# A Helical Minibinder Against a Tox-PL-2 Domain Protein

The target is a Tox-PL-2 domain-containing protein from Cyanophyceae: MSSNDPVFPEVVRIASGFGIFDCIPCARAIKEFLVERGVQGKHIKLDTGSQDPLYGRIYDDSVGELISTTGHHEAVVVEIEGEEIVVDNIHPEGILRSVWMQNLYSPILEVGRKFQITEQMF

The starting design is a 69-residue minibinder: QSEEERRRMIRVLQRFLRKVEKRYRELQRELAEAEAAGNPKAAASIQRELREYQALREVIKSRLRELQA

The two are predicted to dock like this:
């Protein structure tokens, strides 16, 4: 998808309508819009695998915010000019996937665990 | 090995607590601003965030007490 494609500005507008803990409805709304427009993407689900009150939290260091109280986060990835761009309720303007991953933090990382990541093409 | 791992975790949690407490103080200021501006939607959203940050602070502090006992 080109950065000049009018589809991406609408994705930004959709994502901007969701609050900090609304990752699931945000990802669903973006996915539904892209599917309706025939634009391919990825639905990413990320999970700590823990319900522990400390370890089961997700923090985004780029915005200094706790973004998940359940240990679960969702986002949509679109390709723009050969780059994978993530859009979620935290970064409605889009962010490089590699940068997005580097900014995500949970105490699970300090004990040698990794985020559990699944993605589904759509 | 075990003792070194405990000391490392204490340092990690103290660093994390500083980040959490910094954001907590920022949210308190934002709440005061939203209330002064008469913006009840913003105030309610910030209050929800504050409750989550307060809970997280207490979990980190409790874990630190256990490790430092």

The binding site is built largely from loops, with contributions from strands and a helix. On the target, I20 and F21 lie on one side, near the acidic E65. Y59 and L66 offer nonpolar surface beside R57, a loop presents D52, P53 and L54, and a helical stretch carries P107, E110 and V111.

The binder covers this surface with two helices. From helix 1, F16 rests against the target's L54, Y59, Y105 and P107, while R8, K19 and R23 pair with acidic side chains. Helix 2 runs from the target's I20 and F21, past L66, to P53 and L54.

All structures and effects described here come from computation rather than experiment. Each variant is made from, and compared with, the current lead, meaning the best design up to that point.

## The strands and the I20–F21 loop

With K19I/Y53K, predicted binding is looser than in the starting design. The binder's K19 originally lies against the target's Y59 and forms a salt bridge with D61. Its Y53 rests on the target's L66 and hydrogen-bonds to that residue's backbone. Isoleucine cannot pair with a carboxylate, and lysine replaces a flat ring with a flexible, charged chain. Either loss could matter, but the variant cannot be placed reliably on the target, so its new contacts are unknown.

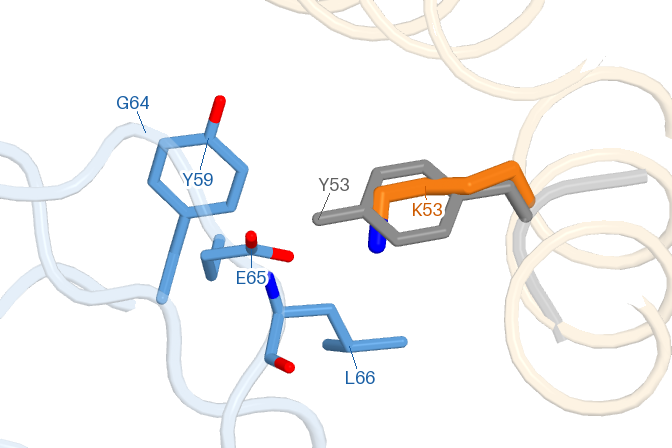
Y53K, laid onto the earlier pose near target Y59, E65 and L66, with the old side chain gray, the new one orange and target residues blue. Throughout, dashed lines are the polar contacts of just the one model drawn; the discussion ignores those that don't recur across predictions.

Y53N/V59T makes modelled binding weaker, and again no dependable pose emerges. Asparagine can form hydrogen bonds but probably lacks the reach and surface that tyrosine brings to the target's L66. Threonine is about the size of valine, yet introduces a hydroxyl where the binder meets the nonpolar P53 and L54 of the target. The starting design remains the lead.

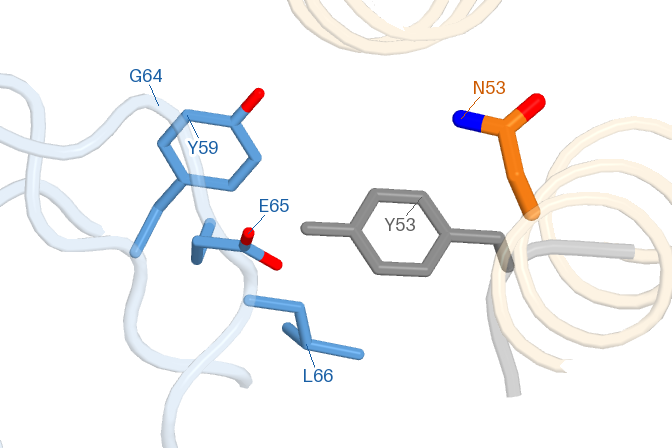
Y53N beside target Y59, G64, E65 and L66.

R8D/E49N is predicted to make the binder superior to the current lead. The binder's R8 gives up a salt bridge and a backbone hydrogen bond with the target's E110, and D8 finds no lasting partner. At position 49, the glutamate lies against the target's I20 but also close to the like-charged E65, whereas the neutral asparagine only grazes I20 and F21. Relief of that repulsion plausibly outweighs the lost contacts, although the two effects cannot be separated. Both substitutions are carried forward.

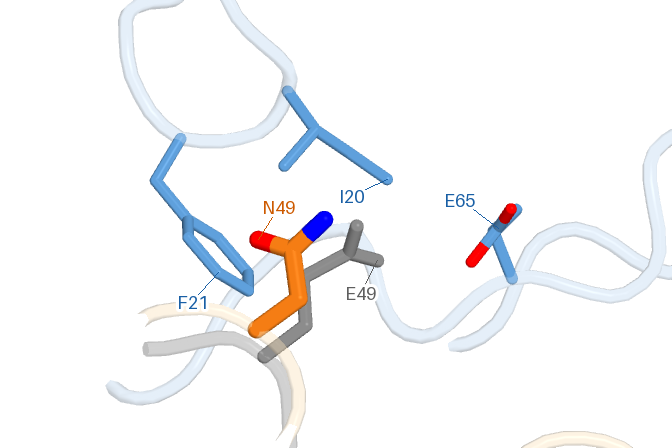
E49N with target I20, F21 and E65.

The computed effect of N49Q on this new lead is roughly neutral. Glutamine, longer by one methylene, restores packing against the target's I20 and hydrogen-bonds to E65. These contacts look useful and do not explain the absence of a gain. The lead keeps N49.

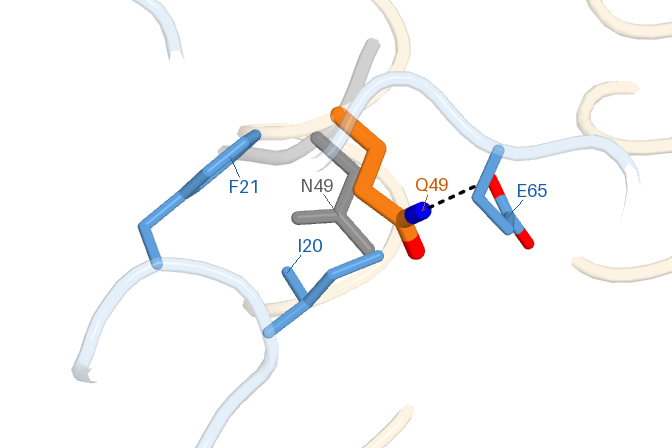
N49Q near target I20, F21 and E65.

The N49W/Y53N variant is expected to engage the target far less strongly than the current lead. In the lead, the binder's Y53 packs against both E65 and L66 of the target, hydrogen-bonding to the former and to the backbone of the latter. Asparagine is unlikely to do all of this, and tryptophan may be too bulky for the space beside the target's I20 and F21. Without a trustworthy pose, both explanations remain inferences.

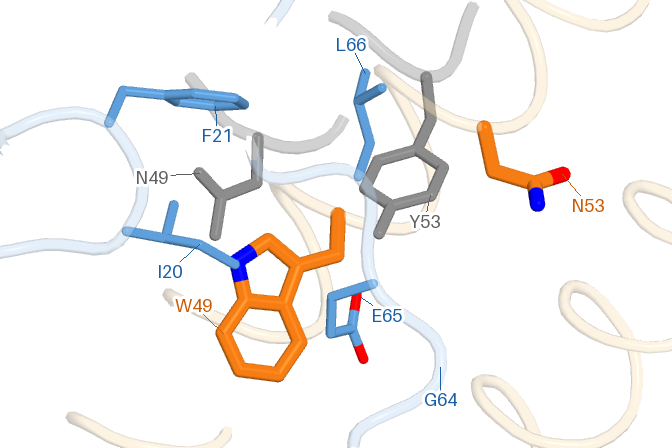
N49W/Y53N among target I20, F21, E65 and L66.

## The D52–L54 loop and the surface around Y59

If the binder carries R15Q/R63K, it is predicted to bind much less strongly, and its placement becomes uncertain. Its R15 has no persistent contact with the target, whereas R63 in the current lead forms a salt bridge with the target's D52 and leans on L54. Lysine preserves the charge, so the result may reflect a need for arginine's reach and broad guanidinium group. An indirect cost of R15Q, through overall charge or helix stability, is also possible.

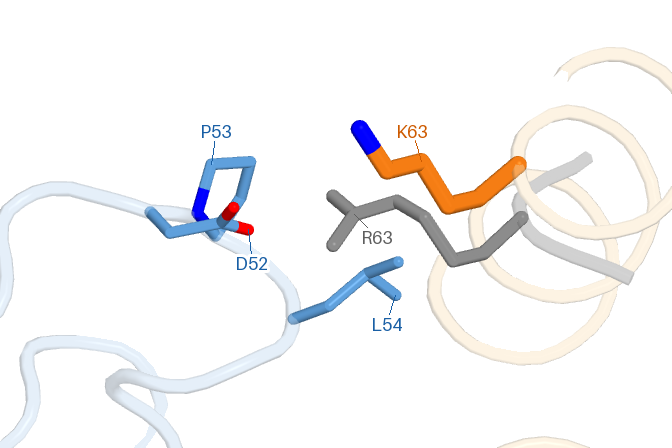
R63K beside target D52, P53 and L54.

Modelled binding is far looser with L13H/Y53R than in the current lead. The binder's L13 normally makes a hydrophobic contact with the target's L54, for which the more polar histidine is probably a poor match. Arginine at position 53 offers length and hydrogen-bond donors, but no aromatic ring to lay against the target's L66. As with the other replacements of Y53, no reliable pose results.

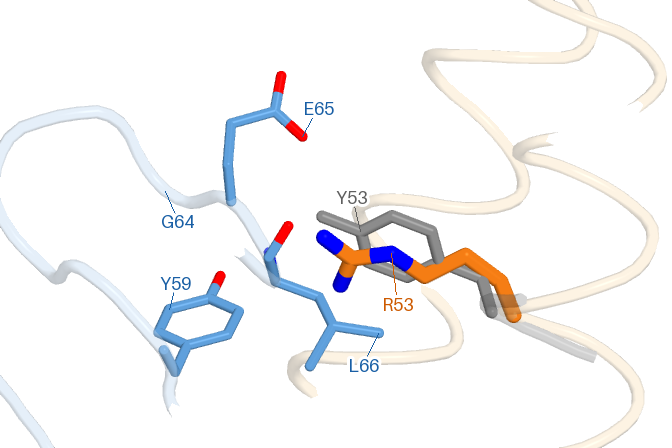
Y53R, laid onto the earlier pose, with target Y59, E65 and L66.

V59T/R63Y weakens predicted binding. Both binder positions face the same target loop, V59 touching P53 and L54, and R63 spanning D52 and L54. The variant makes a nonpolar side chain more polar and removes the charge that pairs with the aspartate. This plausibly loosens the hold on the loop, although the new arrangement is too uncertain to describe.

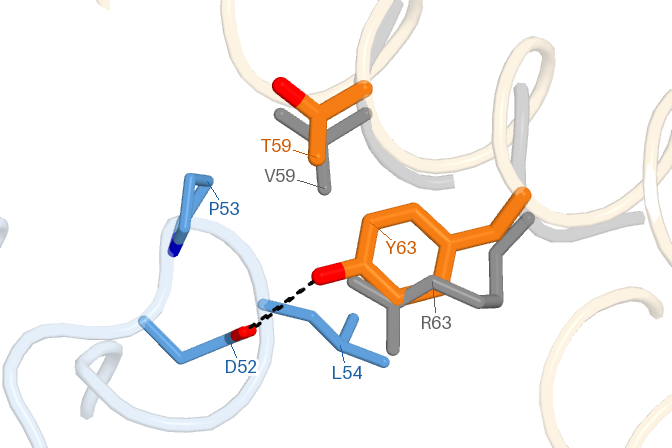
V59T/R63Y with target D52, P53 and L54.

K19Y/N49Q gives a binder computed to be inferior to the current lead. Y19 hydrogen-bonds to the target's D61 and packs against D61 and Y105, in place of lysine's salt bridge and its contact with Y59. Q49 now simply rests against the target's E65.

The whole binder also shifts. Its M9 and V12 gain contact with the target's Y55, and V12 trades the target's E110 for P107. The binder's L13 and R23 lose their packing against L54 and E65, respectively. The new contacts apparently fail to repay what is lost, and neither substitution is kept.

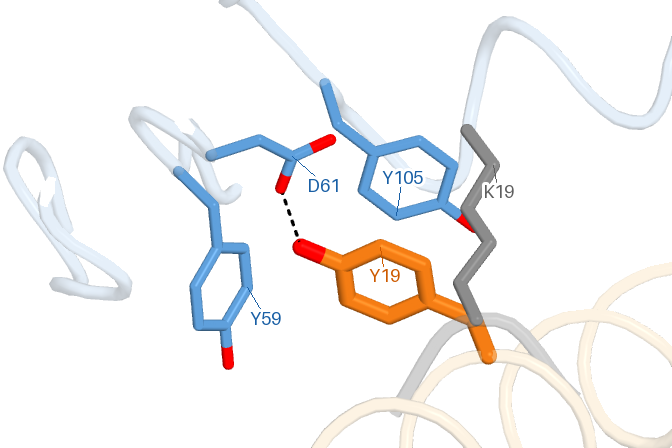
K19Y, with the old binder laid onto the new pose, near target Y59, D61 and Y105.

## The R57–L66 patch and the target helix

L56Q/R63I is strongly unfavorable for predicted binding and yields no credible pose. In the lead, the binder's L56 lies against the target's R57 and L66. Leucine suits such a place, since even arginine offers a nonpolar stem to pack against. Glutamine would bring a polar amide to this patch, while isoleucine at position 63 cannot keep the salt bridge with the target's D52.

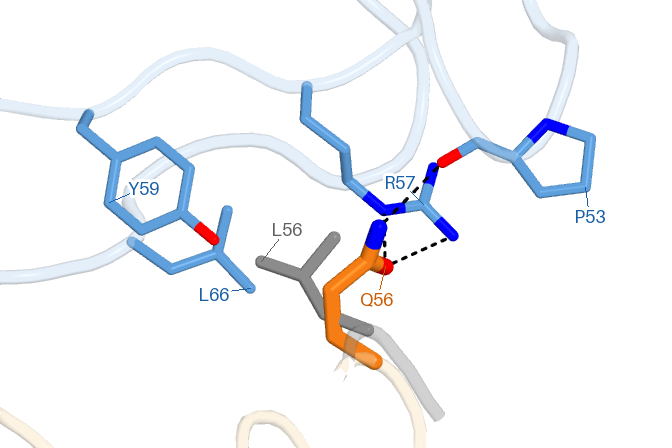
L56Q among target P53, R57, Y59 and L66.

The V12E/L56M variant is modelled as engaging the target much less strongly than the current lead. The binder's V12 sits against the target's E110, so a glutamate there would bring two negative charges together. Methionine keeps position 56 hydrophobic but is more flexible than leucine and differently shaped. Repulsion is a reasonable explanation, yet with no settled pose, a poorer fit against the target's R57 and L66 cannot be excluded.

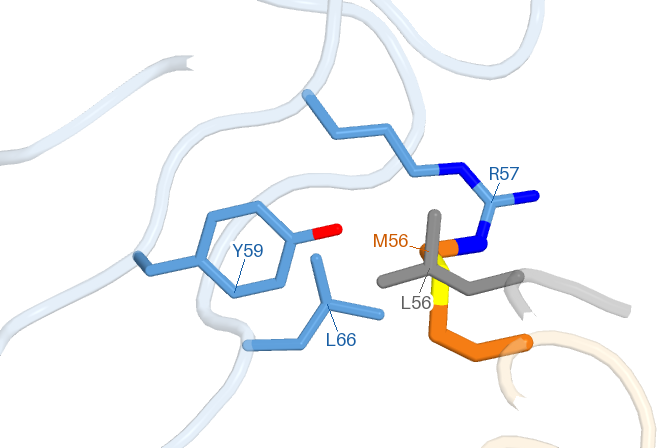
L56M with target R57, Y59 and L66.

If the lead receives M9F/A55S, it is expected to bind more strongly. The binder's M9 only brushes the target's Y55 and V111, whereas the ring of F9 packs against E110 and V111. On helix 2, A55 scarcely reaches the target's R57, but serine hydrogen-bonds to it. Two marginal positions thus acquire definite contacts, which appear to outweigh the loss of contact between the binder's F16 and the target's L54. Either substitution may supply the gain, and both pass into the new lead.

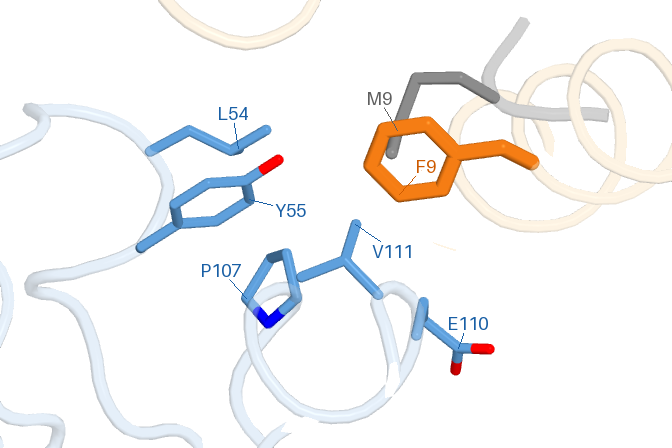
M9F near target Y55, P107, E110 and V111.

With L56F/V59P, computed binding is far looser than in the current lead, and the complex has no well-defined arrangement. Phenylalanine may crowd the space that leucine fills against the target's R57 and L66. Proline lacks the backbone amide hydrogen needed in the middle of a helix, so it could distort helix 2 just where it meets the target's P53 and L54.

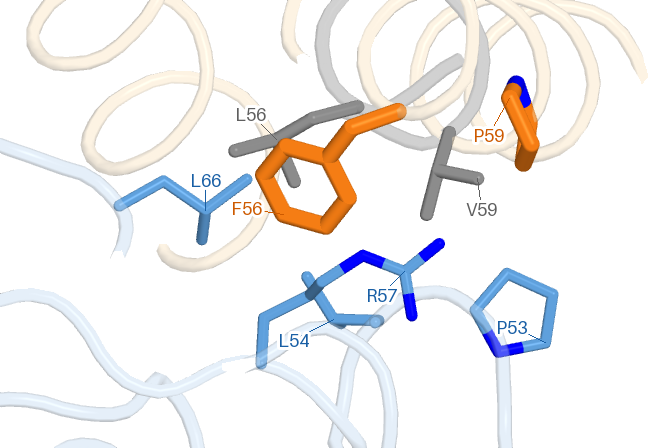
L56F/V59P with target P53, L54, R57 and L66.

R23Q/L56Y makes predicted binding much weaker, also without a reliable pose. Glutamine cannot reproduce the salt bridge between the binder's R23 and the target's E65, and tyrosine puts another large ring at position 56. Polar, flexible and aromatic replacements of L56 have now all accompanied large losses. This suggests a preference for leucine's particular shape, although each comes with a second substitution.

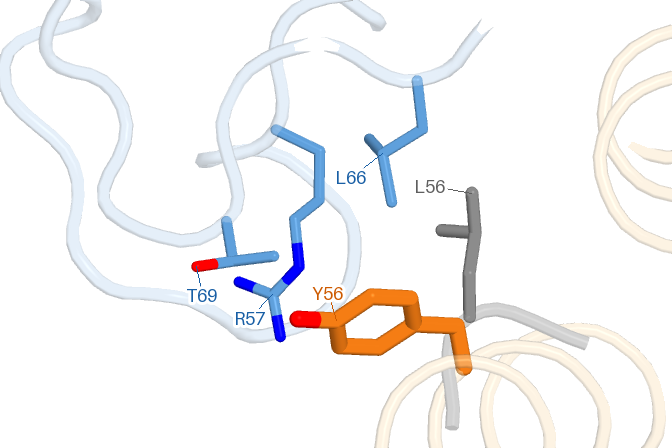
L56Y beside target R57, L66 and T69.

## The flanking loops and the aromatic face of helix 1

N49Q, made now in the lead that carries F9 and S55, gives a binder predicted to be far superior. Where asparagine only skims the target's I20 and F21, glutamine packs against I20 and hydrogen-bonds to E65. It offers the reach of the original glutamate without the negative charge.

These are the same contacts that earlier bring no clear benefit, so they alone do not explain the size of the gain. The value of Q49 seems to depend on the rest of the interface, which makes a neutral substitution worth revisiting after other positions change. Q49 joins the lead.

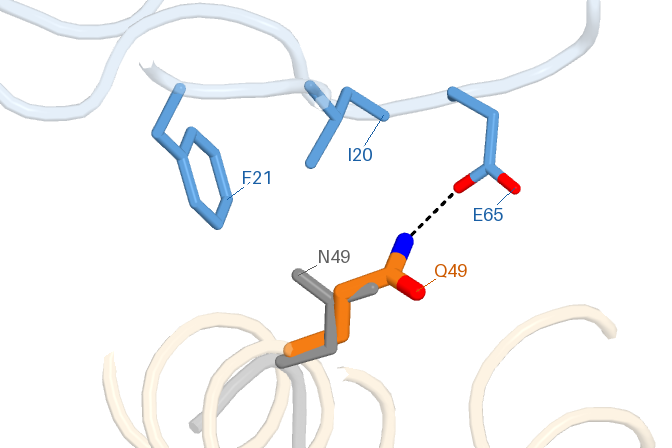
N49Q with target I20, F21 and E65.

F9M/R63Y is unfavorable for modelled binding. Returning to methionine reduces the packing against the target's E110 and V111 to glancing contact with these residues and Y55. The binder's Y63 still leans on the target's L54, but offers D52 a hydrogen bond in place of a salt bridge. Both changes plausibly contribute, and the lead is unchanged.

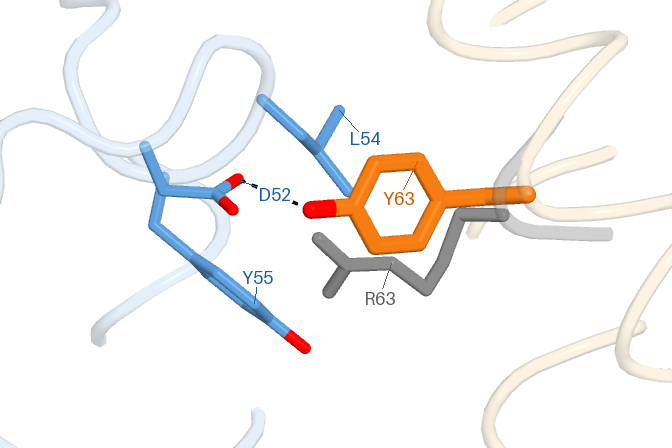
R63Y beside target D52, L54 and Y55.

The F16L/R63Y variant is predicted to engage the target far less strongly than the current lead. The binder's F16 spans the target's Y59, Y105 and P107, while leucine reaches only Y59. Y63 behaves as in the preceding variant. Elsewhere, the binder's F9 leaves E110 and V111 for the target's Y55, and S55 loses its hydrogen bond to the target's R57.

The binder's R48 gains a salt bridge with D22 and its L56 gains contact with Y59, but these evidently do not compensate. Since this variant and the preceding one share R63Y, the larger loss suggests that F16L costs more than F9M.

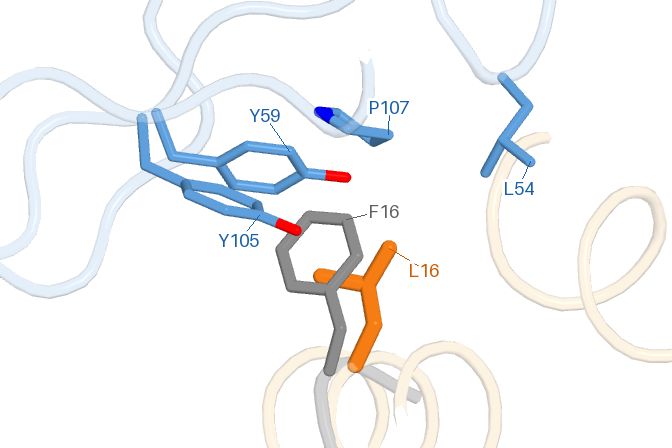
F16L among target L54, Y59, Y105 and P107.

## The interface as a whole

The best design overall carries R8D/M9F/E49Q/A55S and is predicted to bind far more strongly than the starting design.

Its sequence is: QSEEERRDFIRVLQRFLRKVEKRYRELQRELAEAEAAGNPKAAASIQRQLREYQSLREVIKSRLRELQA

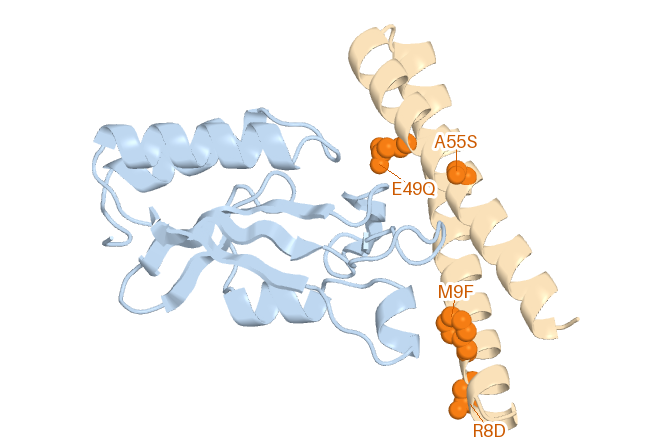
The final complex, with the target pale blue, the binder pale orange and the side chains that differ from the start as orange spheres.

The predictions favor a binder with a closely fitted nonpolar center. On helix 1, this means an aromatic F16 across the target's Y59, Y105 and P107, with L13 against L54, and F9 and V12 against the target helix. On helix 2, it means Y53 combining ring packing with hydrogen bonds at the target's E65 and L66, L56 against R57 and L66, and a small hydrophobic V59 at P53 and L54.

Around that center, the predictions favor complementary polar groups. The binder's K19, R23 and R63 pair with the target's D61, E65 and D52, respectively, and S55 hydrogen-bonds to R57. Binder position 49 does best with a neutral amide, preferably glutamine once F9 and S55 are present. The salt bridge from the binder's R8 appears dispensable, at least when the charge at position 49 is removed with it.

The predictions disfavor acidic side chains directly against the target's E65 or E110, loss of the binder's rings at 16 and 53, replacement of L56 or of the basic residues at 19, 23 and 63, and polar residues or proline at 59. Most of these preferences rest on paired substitutions, so they are firmer as a pattern than as rules for any single position.